# Substitutions in a minibinder against YbgC

The target is the acyl-CoA thioester hydrolase YbgC from Burkholderiales.

Target sequence: MTRHAGPELATTPPSPATQSPQGHAPQSAANSSVDAGADAAGGTQHRWSVRVYWEDTDAGGIVYYANYLKFFERARTEWLRQLGLEQQVLRQRHGGMFVVAEAHVRYLRPARLDDALHIVTTSTELGRASVTLAQRAEHTDGTVLCAGQVRIGWVEVATLRPARLPSELARALAPLATDSARTPS

Starting binder: QEYTLEELQAYARRLREKAKKKNLDLKATVEQGDPNKPDPIFGVYDTITLSLVSKDAEKLNAFIQEFIREN

All structures and binding effects here are computed predictions, and experiments might show something different.

## Design 1: position 3

The starting binder, our first template, receives arginine in place of Tyr3, a loop residue resting on target Pro7. This substitution increases the binder's predicted affinity, and the design becomes the template. The binder shifts, Arg3 grazes target Tyr65, and binder Ile68 gains contact with target Ala66. The benefit may come from that repositioning, since the arginine itself touches little.

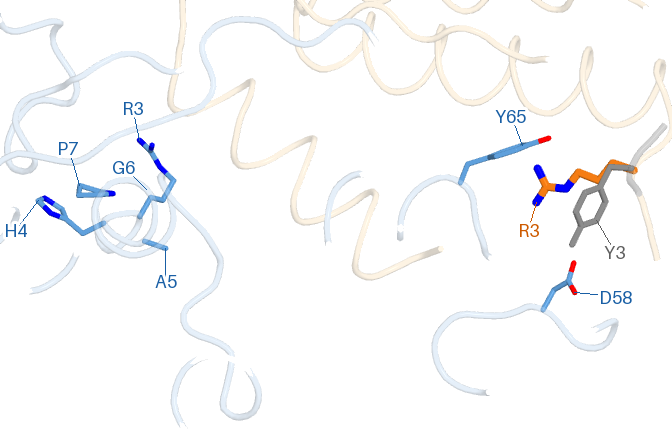
Arginine (new, orange) in place of Tyr3 (old, gray), with target residues in blue, including Pro7 and Tyr65. Here and below, any dashes link polar atoms that lie close in one sampled model; a bond that most other predictions lack is treated as absent in the text.

## Design 2: position 68

Leucine goes in place of Ile68, which sits in the second helix against target Ala66, Leu69 and Lys70. Predicted binding is far down against the template, so isoleucine stays. No reliable bound arrangement emerges, leaving no contacts to explain the loss.

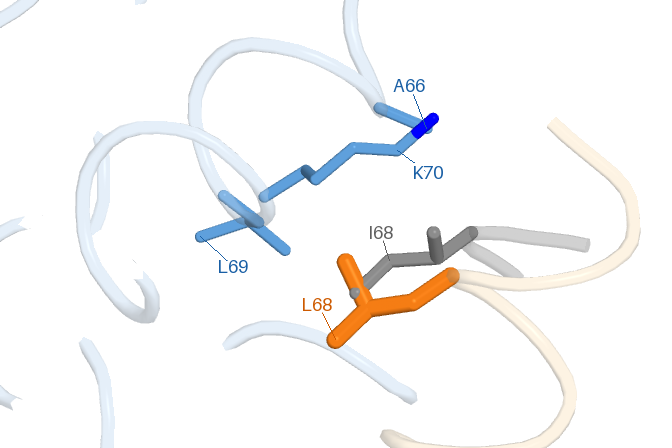
Leucine in place of Ile68, with target Ala66, Leu69 and Lys70.

## Design 3: position 61

Histidine goes in place of Asn61, a second-helix residue that lies against target Val100 and hydrogen-bonds to its backbone. This is expected to weaken the complex and is not kept. His61 retains the bond and meets target Val99, but the binder moves and its Ile48 loses packing with target Tyr65 and Tyr107. The rigid ring may be awkward to accommodate.

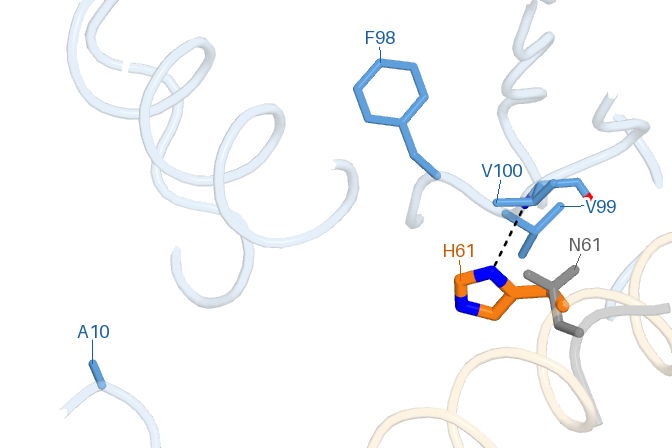
Histidine in place of Asn61, with target Phe98, Val99 and Val100.

## Design 4: positions 3, 7 and 58

This design has tyrosine in place of Arg3, aspartate in place of Glu7 in the first helix, and valine in place of Glu58 in the second. Arg3 grazes target Tyr65, Glu7 has no steady partner, and Glu58 contacts target Leu160. In this variant, the binder's modelled hold is far stronger, and all three carry forward.

With the binder repositioned, Tyr3 nestles among target Ile62, Tyr65, Tyr68, Tyr107, Arg109 and Pro110, hydrogen-bonding to Tyr68 and the Val63 backbone. Asp7 brushes target Tyr65, and Val58 offers target Leu160 a nonpolar partner. Tyrosine's ring and hydroxyl seem well suited to this aromatic pocket, but the starting binder has Tyr3 without these contacts, so the accompanying substitutions probably matter.

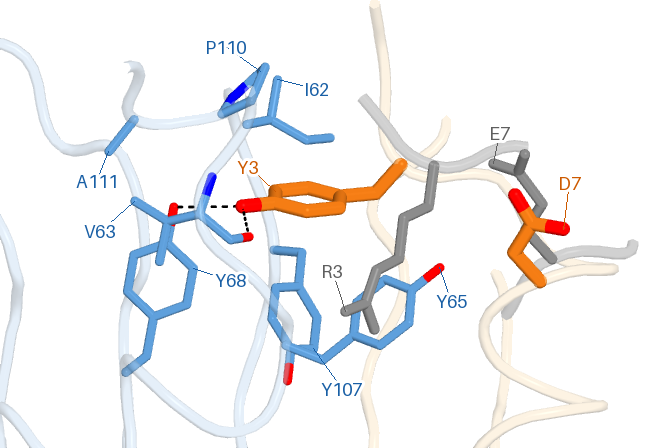
Tyrosine in place of Arg3 and aspartate in place of Glu7, with the old binder overlaid on the new pose, near target Val63, Tyr65, Tyr68 and Tyr107.

## Design 5: positions 7, 48 and 51

Tryptophan goes in place of Asp7, which brushes target Tyr65. The second strand takes tyrosine in place of Ile48, backbone-paired with target Tyr107, and asparagine in place of Ser51, hydrogen-bonded to target His104. Together they greatly decrease predicted affinity, and the template stands. Trp7 leans on target Tyr65 and both strand positions keep their bonds, while binder Gln1 and Tyr11 lose target Ile62 and Tyr64, respectively. These modest changes do not explain so large a drop.

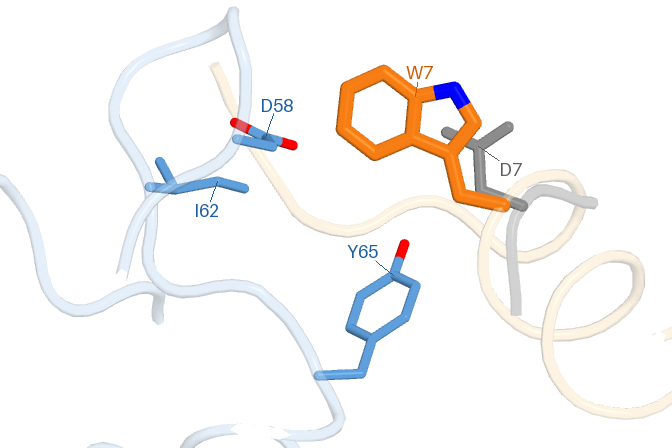
Tryptophan in place of Asp7, with target Asp58, Ile62 and Tyr65.

## Design 6: positions 45 and 67

Proline goes in place of Tyr45 in a loop, and isoleucine in place of Phe67 in the second helix. Neither old residue contacts the target consistently. Predicted binding is up, making this the template. Pro45 skims target Leu108, and Ile67 settles against target Ala66. A stiffer loop or a better-fitting helix could be responsible.

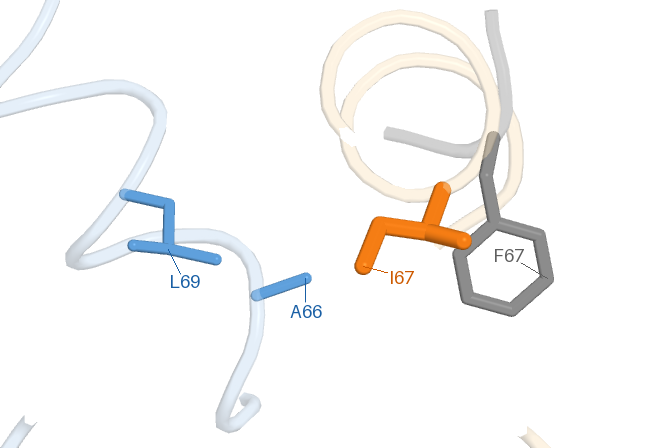
Isoleucine in place of Phe67, with target Ala66 and Leu69.

## Design 7: positions 46 and 47

The same loop takes glycine in place of both Asp46, which has no stable partner, and Thr47, which rests on target Leu108. The pair is expected to strengthen the complex and joins the template. The Gly46 backbone hydrogen-bonds to target Arg106, while Gly47 makes only glancing contacts. Binder Ile41 now reaches target Gln149, and binder Phe42 reaches target His104. Glycine permits unusual backbone angles, which plausibly lets the loop settle onto the target's strands.

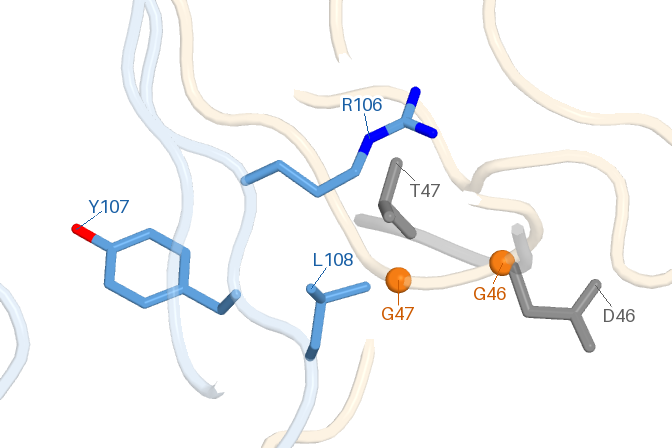
Glycine in place of Asp46 and Thr47, with target Arg106, Tyr107 and Leu108.

## Design 8: positions 42, 47 and 67

Here valine stands in place of Phe42, threonine in place of Gly47, and tryptophan in place of Ile67. Loop residue Phe42 covers target His104, Arg106, Ala147 and Gly148; the other two touch the target only lightly. The variant's predicted hold is weaker, so it is set aside.

The binder shifts, with Val42 on target Arg106 and Leu108, Thr47 on target Leu108, and Trp67 on target Tyr65, Ala66 and Leu69. Binder Gln1 and Gly46 lose their backbone hydrogen bonds. Disturbing the loop may cost more than the tryptophan adds.

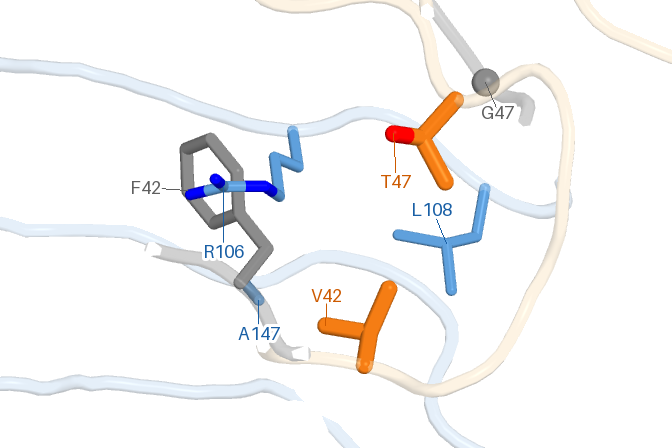
Valine in place of Phe42 and threonine in place of Gly47, with the old binder overlaid on the new pose, near target Arg106, Leu108 and Ala147.

## Design 9: positions 1, 48 and 68

Serine goes in place of Gln1, leucine in place of Ile48, and methionine in place of Ile68. Gln1 and Ile48 bond through their backbones to target Arg112 and Tyr107, respectively, while Ile68 contacts target Leu69 and Lys70. The substitutions scarcely alter predicted affinity and are not kept. Both backbone bonds survive, and Met68 preserves the packing while adding a backbone bond to target Lys70. Flexible methionine may adapt where leucine cannot.

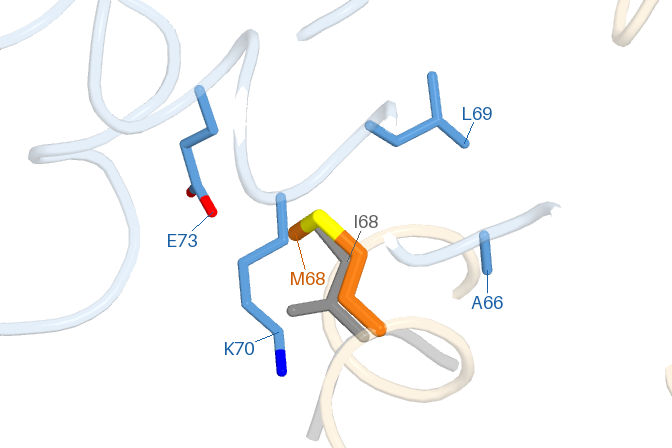
Methionine in place of Ile68, with target Ala66, Leu69, Lys70 and Glu73.

## Design 10: positions 1 and 71

The chain ends take glycine in place of Gln1, bonded to target Arg112, and glutamine in place of Asn71, which touches target Tyr64 and hydrogen-bonds to target Asn67. Computed binding is about flat, and the template stays. Gly1 keeps the backbone bond. Gln71 touches both partners without a hydrogen bond, suggesting that this bond contributes little.

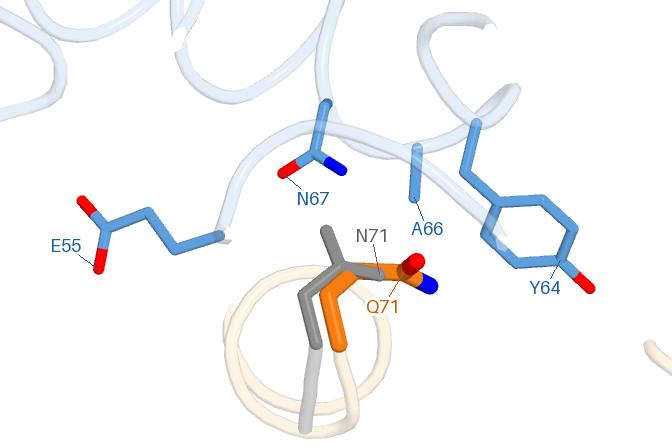
Glutamine in place of Asn71, with target Tyr64 and Asn67.

## Design 11: position 47

Glutamine goes in place of Gly47, which skims target Arg106, Tyr107 and Leu108. This is expected to weaken the complex, so glycine remains. Gln47 presses against target Arg106 and Leu108, but binder Asp39, Ile41 and Phe42 lose packing with target Arg106, Gln149 and His104, respectively. A side chain here seems to displace the rest of the loop, consistent with the threonine variants.

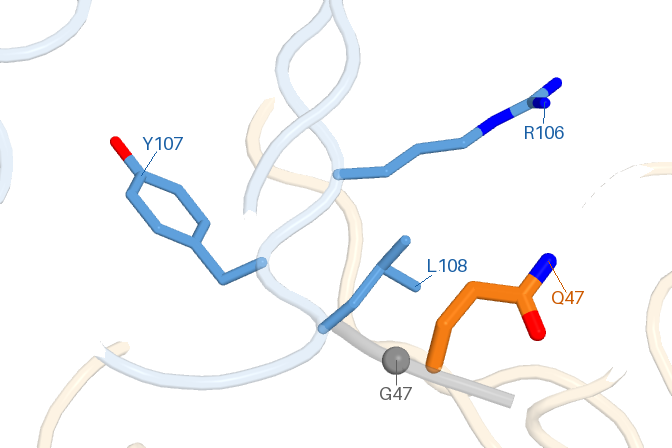
Glutamine in place of Gly47, with target Arg106, Tyr107 and Leu108.

## Design 12: positions 1 and 2

Glutamate goes in place of Gln1, bonded to target Arg112, and lysine in place of Glu2, which grazes target Pro110. The modelled hold is essentially unchanged, and neither is adopted. Glu1 loses the backbone bond, and both new residues merely brush the target, so this tip appears peripheral.

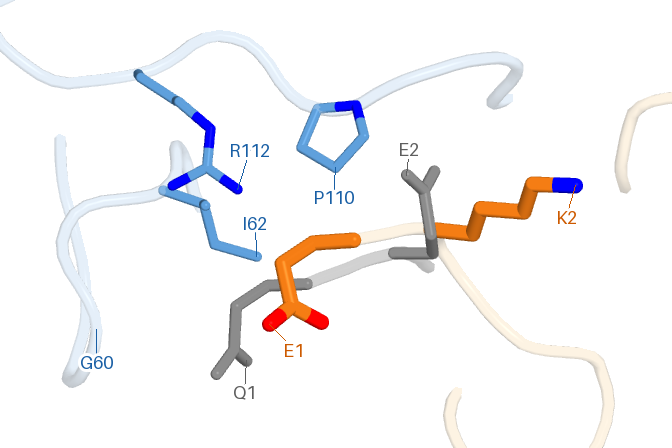
Glutamate in place of Gln1 and lysine in place of Glu2, with target Pro110 and Arg112.

## Design 13: positions 11 and 71

Phenylalanine goes in place of Tyr11, a first-helix residue against target Tyr64 and Tyr65, and histidine in place of Asn71, which contacts target Tyr64 and Asn67. They leave predicted affinity about the same, and the template stands. Phe11 keeps both aromatic partners, suggesting that the hydroxyl is dispensable. His71 retains only target Tyr64.

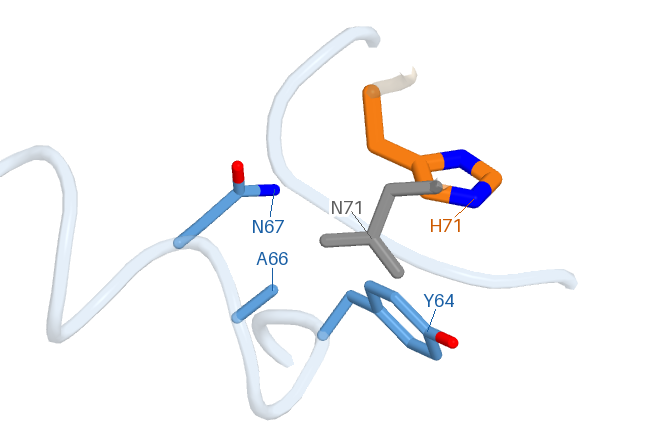
Histidine in place of Asn71, with target Tyr64, Ala66 and Asn67.

## Design 14: positions 61 and 65

The second helix takes methionine in place of Asn61, which touches target Val99 and bonds to the Val100 backbone, and lysine in place of Gln65, which brushes target Glu73. Predicted binding is roughly level with the template, which is retained. Lys65 finds no steady partner, while Met61 lies against both target valines. Nonpolar packing may offset the lost hydrogen bond, with methionine fitting more easily than histidine.

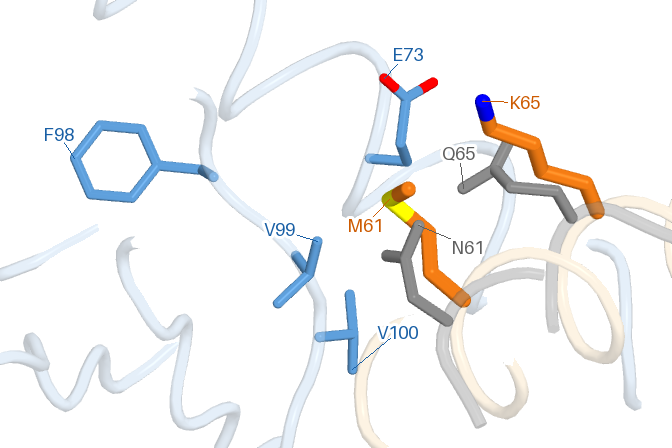
Methionine in place of Asn61 and lysine in place of Gln65, with target Glu73, Val99 and Val100.

## Design 15: position 60

Arginine goes in place of Leu60, a second-helix residue lightly touching target Val100, Ala101 and Glu102. This is expected to weaken the complex greatly, so leucine stays. Arg60 hydrogen-bonds to the backbone of target Ala101 but sits near target Arg151. Repulsion between the positive charges probably outweighs the new bond.

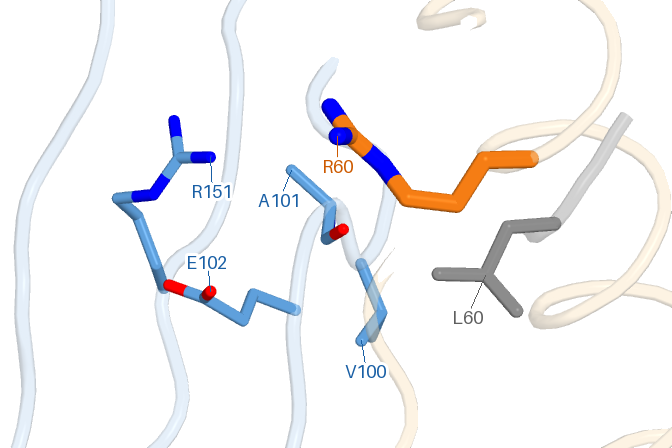
Arginine in place of Leu60, with target Val100, Ala101, Glu102 and Arg151.

## Design 16: positions 1, 3 and 51

Tryptophan goes in place of both Gln1 and Tyr3, and valine in place of Ser51. All three old residues make hydrogen bonds: Gln1 to target Arg112, Tyr3 to target Val63 and Tyr68, and Ser51 to target His104. The variant's predicted hold is weaker, and it is not kept. Trp1 meets target Ile62 and Pro110, Trp3 occupies the aromatic pocket, and Val51 still touches target His104. All those hydrogen bonds vanish, a likely cost that cannot be assigned to one substitution.

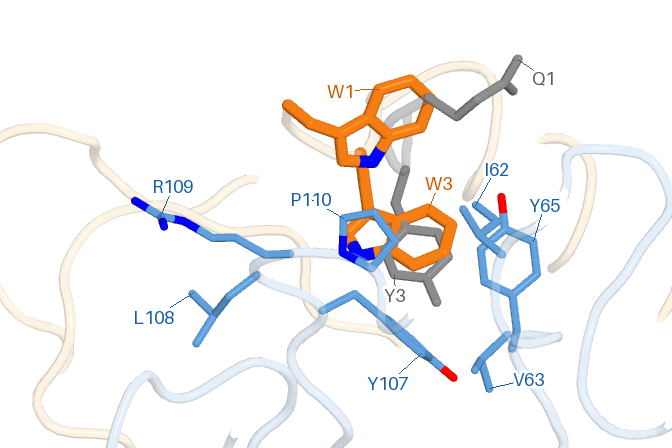
Tryptophan in place of Gln1 and Tyr3, with target Ile62, Tyr65, Tyr107 and Pro110.

## What this target wants from a binder

Design 7 is the best overall, with far stronger predicted binding than the start. It differs by carrying Asp7, Pro45, Gly46, Gly47, Val58 and Ile67.

Final binder: QEYTLEDLQAYARRLREKAKKKNLDLKATVEQGDPNKPDPIFGVPGGITLSLVSKDAVKLNAFIQEIIREN

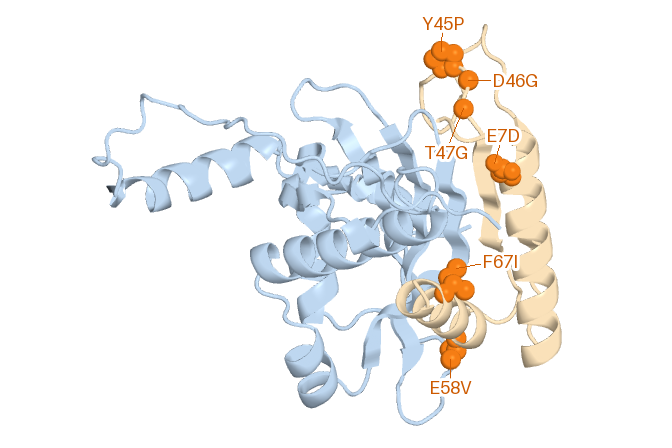
The final complex, with the target pale blue, the binder pale orange, and side chains that differ from the start as orange spheres.

The predictions favor a binder strand whose positions 48, 50 and 52 pair backbone to backbone with target Tyr107, Val105 and Ala103. Around it, they favor tyrosine at 3 to pack and hydrogen-bond in the aromatic pocket, an aromatic ring at 11, and a loop with phenylalanine at 42 and glycines at 46 and 47. Small, polar serine appears to suit 51. In the second helix, they favor nonpolar residues at 58, 60, 64 and 68, with asparagine or methionine at 61. Many of these preferences rest on contacts or grouped substitutions, so they are tentative.

Single substitutions give the clearest predicted warnings: avoid arginine at 60 near target Arg151, leucine at 68, histidine at 61 and glutamine at 47. Binder positions 1, 2 and 71 appear more forgiving.